The target is a DUF3489 domain-containing protein from Parasphingorhabdus: MTEQTENTIKHPEKGTRAAQLVAMLKRKQGATLADILKATAWKPHTARAALTGIRKRGFEIASEKPEGKERTYRISGEGA

The starting antibody Fv, numbered sequentially along each chain (H: heavy, L: light, target residues unprefixed), is: VH: EVQLVESGGGLVQPGGSLRLSCAASGFDLDEQAMHWVRQAPGKGLEWIGEIFAELGYLNVHEKFKDRFTISVDKAKNSAYLQMNSLRAEDTAVYYCTRENIDIDEEGEPEVWGQGTLVTVSS VL: DIQLTQSPSSLSASVGDRVTITCRASESLSFFGYNFLQWYQQKPGKAPKLLIYAASNLASGVPSRFSGSGSGTDFTLTISSLQPEDFATYYCQQDLDDYTFGQGTKLEIK

Modelled complex:
Amino acid sequence: MTEQTENTIKHPEKGTRAAQLVAMLKRKQGATLADILKATAWKPHTARAALTGIRKRGFEIASEKPEGKERTYRISGEGA
Amino acid sequence: EVQLVESGGGLVQPGGSLRLSCAASGFDLDEQAMHWVRQAPGKGLEWIGEIFAELGYLNVHEKFKDRFTISVDKAKNSAYLQMNSLRAEDTAVYYCTRENIDIDEEGEPEVWGQGTLVTVSS
Amino acid sequence: DIQLTQSPSSLSASVGDRVTITCRASESLSFFGYNFLQWYQQKPGKAPKLLIYAASNLASGVPSRFSGSGSGTDFTLTISSLQPEDFATYYCQQDLDDYTFGQGTKLEIK
Repeated sequence: MTEQTENTIKHPEKGTRAAQLVAMLKRKQGATLADILKATAWKPHTARAALTGIRKRGFEIASEKPEGKERTYRISGEGA
Repeated sequence: EVQLVESGGGLVQPGGSLRLSCAASGFDLDEQAMHWVRQAPGKGLEWIGEIFAELGYLNVHEKFKDRFTISVDKAKNSAYLQMNSLRAEDTAVYYCTRENIDIDEEGEPEVWGQGTLVTVSS
Repeated sequence: DIQLTQSPSSLSASVGDRVTITCRASESLSFFGYNFLQWYQQKPGKAPKLLIYAASNLASGVPSRFSGSGSGTDFTLTISSLQPEDFATYYCQQDLDDYTFGQGTKLEIK
């Protein structure tokens, strides 16, 4: 079923941890993994899995790893 | 070409200490989540802890926190397991393993070392 | 700790058989639509090898006769047509909280 994913984003409900993460990723600067861990008190693996879950909801998550700097995640497209 | 090599195992008396090394090649160890796992003879797998040096993250299972410490030396591209106050039940093969935390590389095989045997015996 | 209970603890099977192994978690392993459950194969004297990640995804380089299913607390590893090289011990492992492994399932030739 591929016909709906590009036009349908499953937005998280307000007040959930998913909504918190989406809000962080929509910021102009995005969020590093360290930013996410600090805000949530999650483990690194948990944060990675949560990012995968947000992607599965239809959000486009861009990822950058500049040399010598931490990886940064950002929602592109609709929320960018 | 990605490889992990454990070393430092051997025979040690109860109450002794031992430091295991995990040398990485083919990737920067401090940019990945590194784990230590052990397996006593004839037994199952037991997780000891993890370190993600780039993030300053260290998590050692409560069972081991008092006696075991995990660290990374970026210059040597190596992780270490310092084990103190060793007991007979610590006899096991000790493995280090790399978990790739990159969302874009999900599904890439974990990398495991060959293991190093620690025997605690009087 | 989240406890993982595998069933059976051991089994005998013949080449060509379909084999299933189950893993039950003491609490749900689901978070953000992701099931924090892996399956490993281990042969004597060797390091464990990842077969399945996130309950149902085949790891790179693993033969397609291996598959995983389940969600929440109940998970299954299936080998659709057993090969001689599949005789090994299989572990489930969770990584939602501090990592734990199931007790293992030894698969022996009949």

All structures here are modeled, so every effect on binding is a prediction rather than a measurement.

The first step is H:D102K, which reverses the charge of a CDR-H3 aspartate that forms a salt bridge with the target's Arg71. The replacement is predicted to be neutral, and the starting design remains the running best. The lysine finds no lasting partner, which suggests that this bridge contributes little.

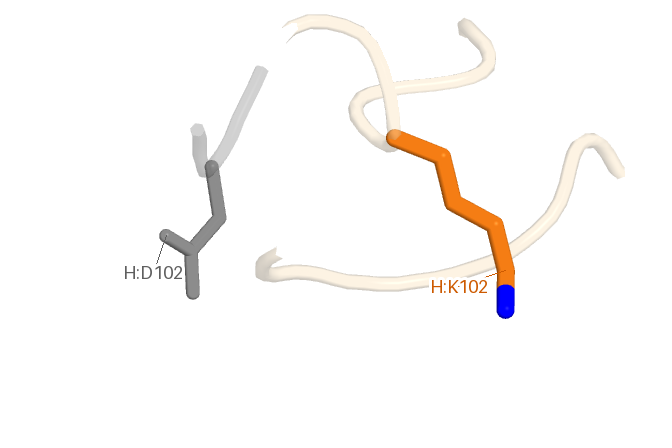
H:D102K, with the old binder laid onto the new pose, the old side chain gray and the new one orange; target residues, blue in these close-ups, are too distant to appear. Here and below, any dashes link polar atoms that lie close in one sampled model; only those that persist from model to model count as bonds in the text.

Next come H:D104L, L:F36Y and L:D95W together. H:Asp104 pairs with Arg55, L:Phe36 lies against His45, Thr46 and Ala49, and L:Asp95 touches His45. Predicted binding is reduced, and the set is dropped. No reliable bound arrangement emerges. Losing a charge pair or crowding the helix around His45 could be responsible, but the effects cannot be separated.

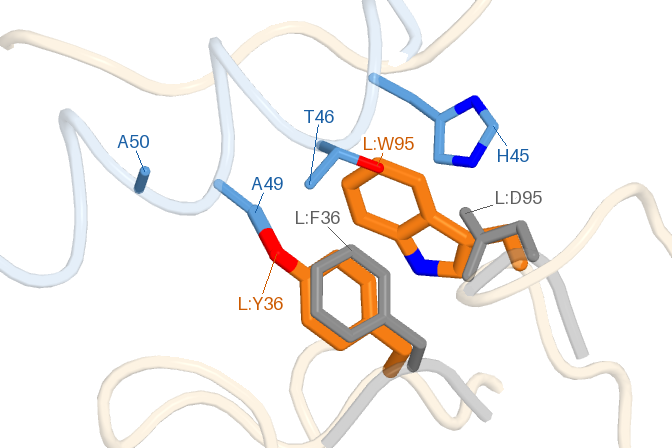
L:F36Y and L:D95W beside His45, Thr46, Ala49 and Ala50.

The third step combines H:F52Y, H:E54P and L:F32Q. In CDR-H2, H:Phe52 rests on Pro44 and H:Glu54 pairs with Lys65, while L:Phe32 in CDR-L1 contacts Arg17, Ala18, Trp42, Ala50 and Ile54. The combination is predicted to be tolerated, without displacing the running best. The tyrosine touches Leu33 and Pro44, the proline has no stable contact, and the glutamine keeps only Trp42. Extra packing by H:Tyr52 and by H:Leu55, which reaches Leu37, may offset the losses.

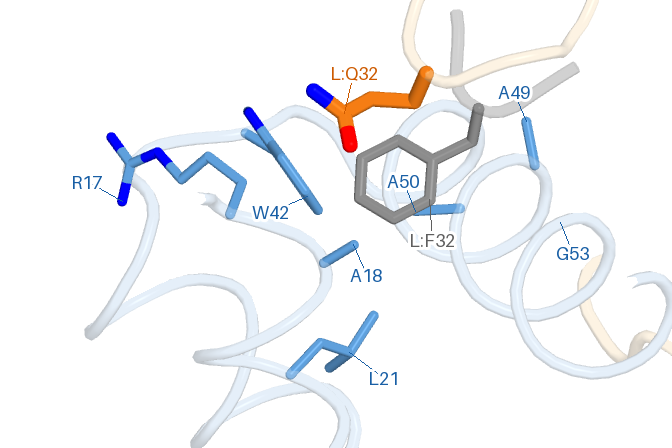
L:F32Q with Arg17, Ala18, Leu21, Trp42 and Ala50 among the surrounding target residues.

H:E99L, on its own, replaces a CDR-H3 glutamate that sits against His45. This variant is predicted to bind worse and is set aside. Its placement on the target is uncertain. With His45 and Arg48 nearby, the site plausibly suits a carboxylate better than a hydrocarbon side chain.

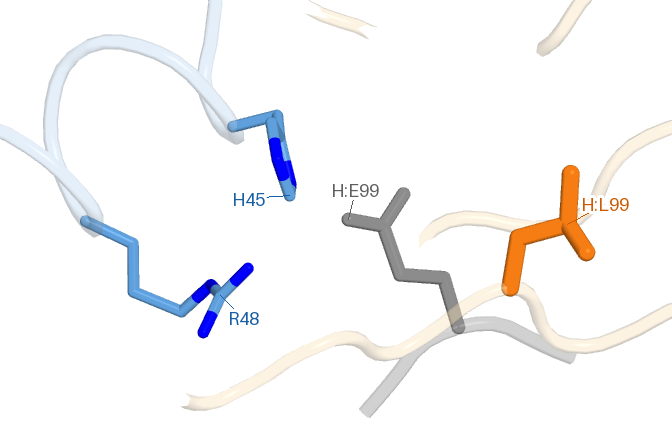
H:E99L near His45 and Arg48, with the variant laid onto the earlier design's pose.

In CDR-L3, L:D98W puts an indole in place of an aspartate that is salt-bridged to Lys43. The replacement is predicted to be deleterious, so the aspartate stays. The model offers no dependable pose to inspect, but tryptophan cannot balance the lysine's charge, and its bulk may also be hard to accommodate.

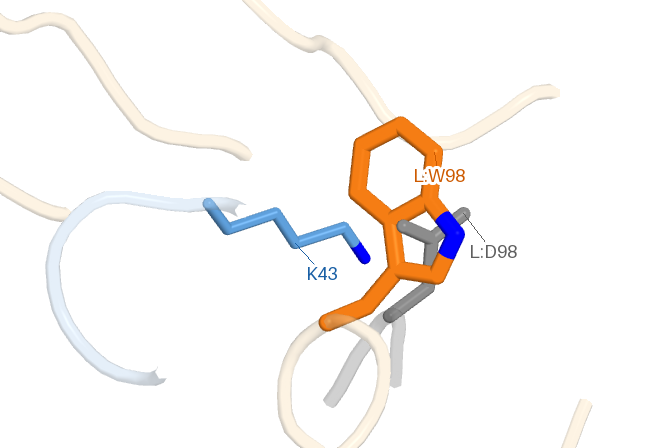
L:D98W next to Lys43.

L:F36L trims the CDR-L1 side chain that covers His45, Thr46 and Ala49. Predicted binding is improved, making this the running best. The leucine itself touches only Ala49, and L:Tyr34 loses that residue. However, L:Phe31 gains Ala49 and Ala50, and H:Ile103 gains a backbone hydrogen bond to Arg55. A smaller side chain probably lets the neighboring loops settle more closely around the helix.

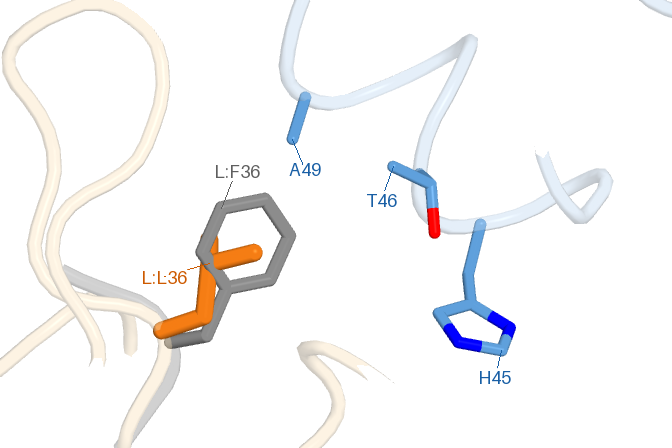
L:F36L facing His45, Thr46 and Ala49.

On that background, H:Y57Q removes a CDR-H2 ring that leans on Pro44. Predicted binding is essentially unchanged, and the tyrosine is retained. Glutamine still reaches Pro44, so an aromatic ring seems unnecessary here. Elsewhere, H:Glu31 trades its salt bridge with Lys65 for one with Arg71, H:Asn59 meets Lys43, and H:Leu55 lets go of Leu33 and Pro44.

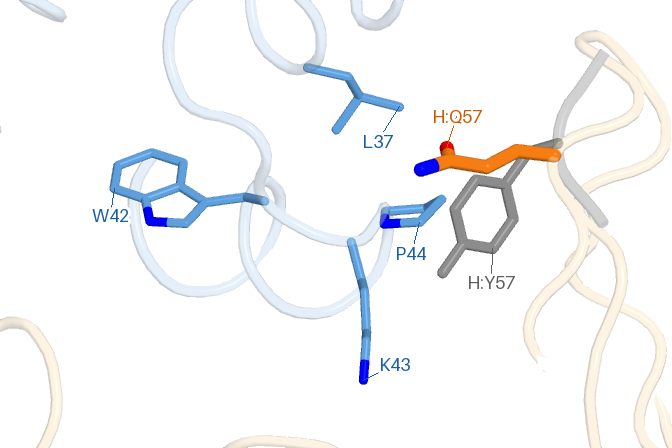
H:Y57Q with Leu37, Trp42, Lys43 and Pro44.

The eighth step brings together H:F52Y, H:E99L and the reversion L:L36F. At this point H:Phe52 contacts Leu33 and Pro44, H:Glu99 contacts His45, and L:Leu36 contacts Ala49. The set is predicted to be severely damaging and is discarded. It yields no trustworthy complex. Both H:Leu99 and L:Phe36 have fared worse than their alternatives in single comparisons, so they are likelier causes than the tyrosine.

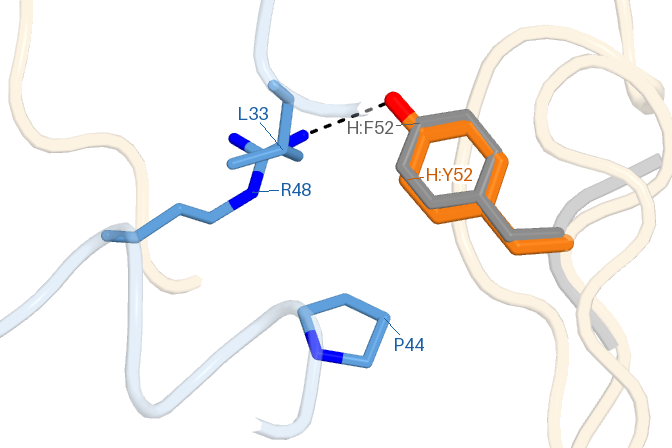
H:F52Y near Leu33, Pro44 and Arg48.

H:Q32K, H:F52D and H:E99L follow. H:Gln32 has no regular target partner, H:Phe52 lies on Leu33 and Pro44, and H:Glu99 lies on His45. The design is predicted to bind worse, leaving the running best in place. The aspartate pairs with Arg48, but neither the lysine nor the leucine engages the target, and H:Glu31 and H:Glu54 lose their bridges to Lys65. The new charge pair apparently cannot cover the losses, although H:E99L alone might account for the decline.

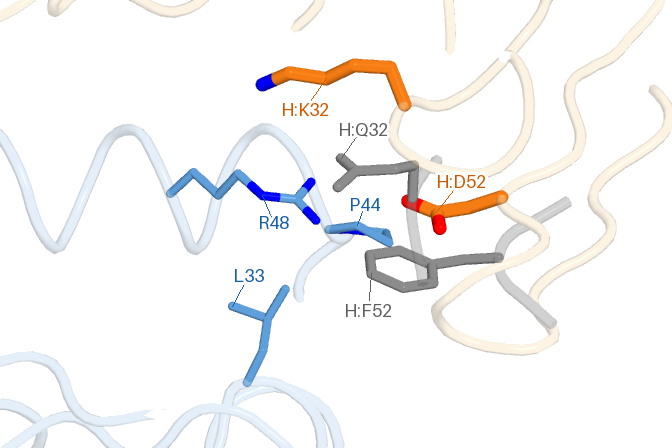
H:F52D and H:Q32K, shown with Leu33, Pro44 and Arg48.

H:L29I swaps one isomer for another at a CDR-H1 position with no persistent target contact. It is predicted to be beneficial and joins the running best. Isoleucine does not engage the target either, so the contacts do not explain the gain. An effect on the loop's internal packing is one possibility.

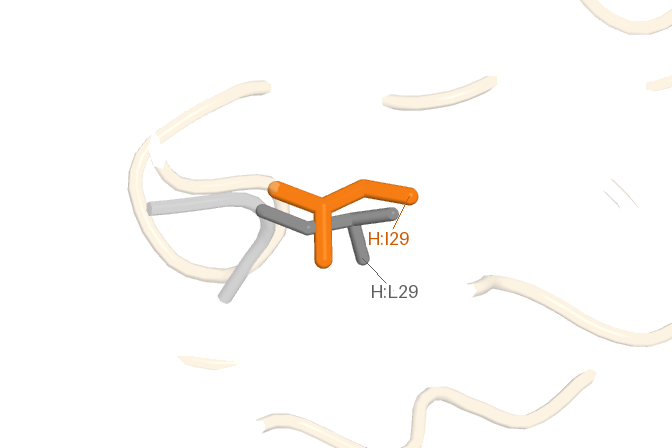
H:L29I, with no target residue near enough to draw.

Back in CDR-H3, H:I101F enlarges a side chain that touches Pro44 and Arg48. The replacement is predicted to be advantageous and is carried forward. Phenylalanine keeps those contacts, extends to Leu33 and makes a backbone hydrogen bond with Tyr73. H:Glu99 also gains contact with Arg48, and L:Tyr34 hydrogen-bonds to the Ala49 backbone, while L:Tyr99 leaves His45. The ring may fill the space between Leu33 and Arg48 more fully in this version of the loop.

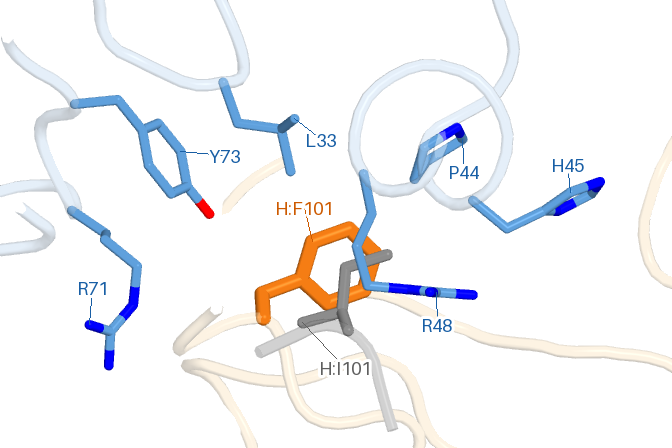
H:I101F among Leu33, Pro44, His45, Arg48, Arg71 and Tyr73.

The twelfth step changes the same loop with H:I103N, H:E105S and H:E106L. H:Ile103 contacts Leu51, Arg55, Ile61 and Tyr73 and has a backbone hydrogen bond to Arg55. H:Glu105 has no fixed partner, and H:Glu106 hydrogen-bonds to Thr52. Predicted binding is improved, and all three enter the running best.

Asparagine keeps the bond to Arg55 without the hydrophobic contacts, serine makes a backbone hydrogen bond with Thr52, and leucine covers Ala49 and Thr52. L:Leu96 gains a backbone hydrogen bond to Thr46, and L:Asp95 and L:Tyr99 touch His45 again. Meanwhile, the bond from H:Phe101 to Tyr73 and the bridge from H:Asp104 to Arg55 disappear. A less acidic loop may fit this largely uncharged patch of helix better, though no single replacement can take the credit.

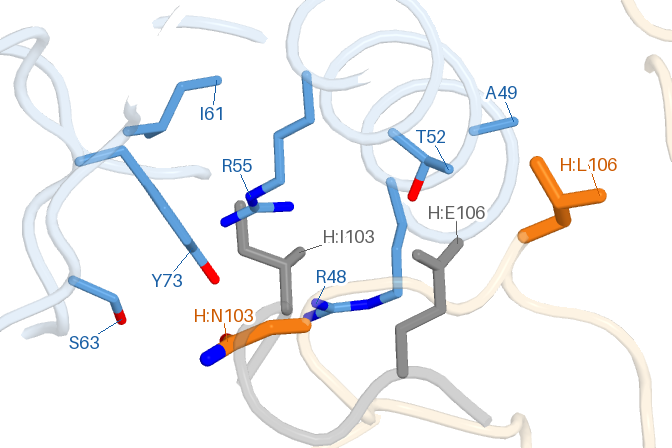
H:I103N and H:E106L with Arg48, Ala49, Thr52, Arg55, Ile61 and Tyr73.

L:Y99F removes the hydroxyl from the CDR-L3 tyrosine lying against His45. The change is predicted to be neutral and is not adopted. Phenylalanine makes the same contact, which suggests that the hydroxyl adds little.

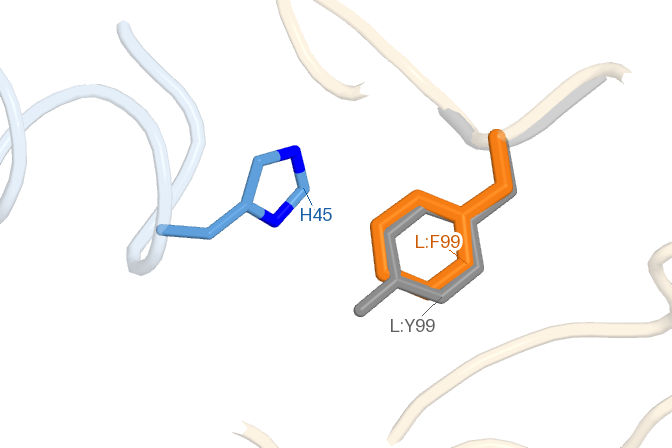
L:Y99F beside His45.

Next are H:E31D, H:E50T and L:F31T. H:Glu31 touches Lys65, H:Glu50 only grazes Pro44 and His45, and L:Phe31 spans Arg17, Trp42, Thr46, Ala49 and Ala50. Predicted binding is sharply reduced, and none of them is kept. The variant cannot be placed on the target with any certainty. The phenylalanine has the most surface to lose and is the natural suspect, but this step does not isolate it.

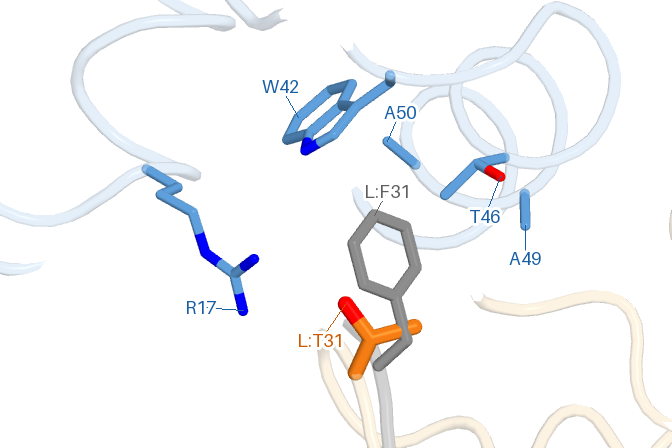
L:F31T with Arg17, Trp42, Thr46, Ala49 and Ala50, the variant laid onto the earlier design's pose.

H:F101L, H:S105G and L:D95S each shrink a side chain. H:Phe101 by now merely brushes Arg48, H:Ser105 has its backbone hydrogen bond with Thr52, and L:Asp95 both touches His45 and makes a backbone hydrogen bond with it. This design is predicted to bind better and becomes the running best.

The leucine remains marginal to the interface, glycine and serine preserve the hydrogen bonds, and H:Asn103 adds a backbone hydrogen bond to Thr52. Glycine's flexibility might help the loop follow the helix, and the ring at H:101 may have become dispensable once the loop changed. The individual contributions are unresolved.

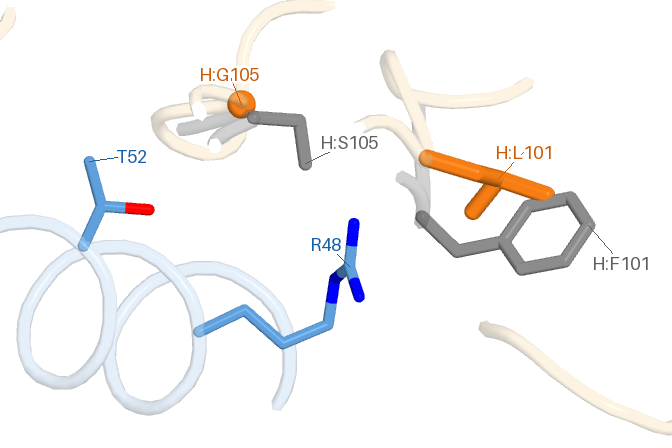
H:S105G and H:F101L near Arg48 and Thr52.

L:Y34P replaces a CDR-L1 tyrosine that now lies along Thr52, Gly53 and Lys56. The replacement is predicted to be damaging, so tyrosine stays. Proline touches the same residues, and the heavy chain even gains contacts with Lys65, Glu70 and Pro44, while L:Phe32 loses Leu21. These changes do not clearly explain the result. Proline may cover less surface or constrain the loop unfavorably.

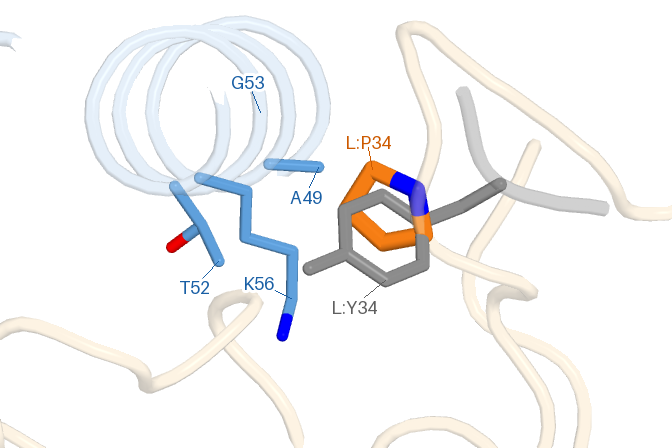
L:Y34P with Ala49, Thr52, Gly53 and Lys56.

L:F31I substitutes a branched aliphatic side chain for the ring that contacts Arg17, Trp42, Thr46, Ala49 and Ala50. The variant is predicted to bind far worse and is dropped. Isoleucine makes only glancing contact with Arg17. L:Phe32 also loses Arg17 and Ala18, and H:Asn103 loses its hydrogen bond to Arg55. Hydrophobicity alone seems insufficient: the site probably needs the ring's reach and flat shape, which also fits the earlier result with threonine.

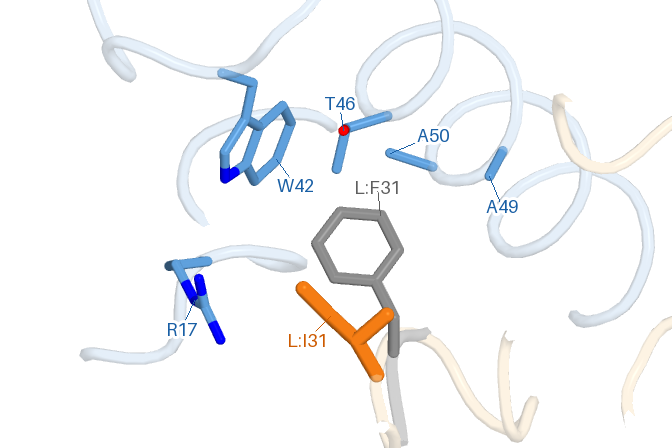
L:F31I facing Arg17, Trp42, Thr46, Ala49 and Ala50.

The best design overall comes from step fifteen and is predicted to bind far better than the start, with a confidently modeled interface. It carries H:L29I, H:I101L, H:I103N, H:E105G, H:E106L, L:F36L and L:D95S.

Its sequence is: VH: EVQLVESGGGLVQPGGSLRLSCAASGFDIDEQAMHWVRQAPGKGLEWIGEIFAELGYLNVHEKFKDRFTISVDKAKNSAYLQMNSLRAEDTAVYYCTRENLDNDGLGEPEVWGQGTLVTVSS VL: DIQLTQSPSSLSASVGDRVTITCRASESLSFFGYNLLQWYQQKPGKAPKLLIYAASNLASGVPSRFSGSGSGTDFTLTISSLQPEDFATYYCQQSLDDYTFGQGTKLEIK

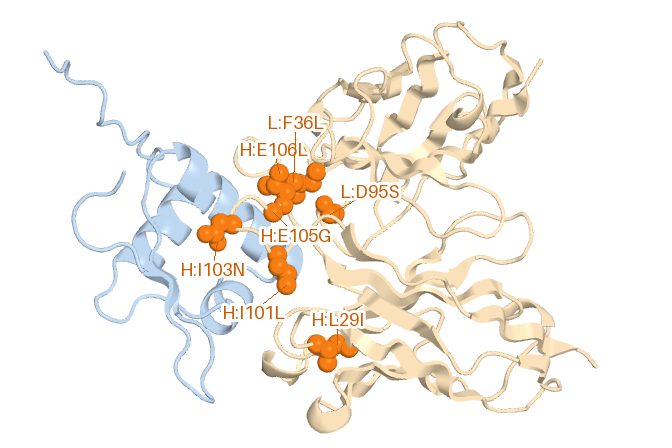
The whole final complex, with the target pale blue, the binder pale orange and side chains that differ from the start as orange spheres.

For this target, the predictions favor a binder that fits closely along the helix from Pro44 to Lys56. The clearest requirement is phenylalanine at L:31, against Trp42, Thr46, Ala49 and Ala50. Nearby, leucine is preferred to phenylalanine at L:36 and tyrosine to proline at L:34. Acidic side chains are favored at H:99, beside His45 and Arg48, and at L:98, opposite Lys43.

Along Ala49, Thr52 and Arg55, the favored CDR-H3 has asparagine at H:103, glycine at H:105 and leucine at H:106, combining backbone hydrogen bonds with modest nonpolar contact. These residues, like leucine at H:101 and serine at L:95, are supported only in combination. Isoleucine at H:29 is favored without touching the target. There is more latitude at H:57 and H:102, and either tyrosine or phenylalanine serves at L:99.

The predictions argue against shrinking L:Phe31, adding bulk at L:36, putting proline at L:34, or replacing H:Glu99 or L:Asp98 with hydrophobic residues. They also favor judging salt bridges individually, since those from H:Asp102 to Arg71 and from H:Asp104 to Arg55 both appear dispensable.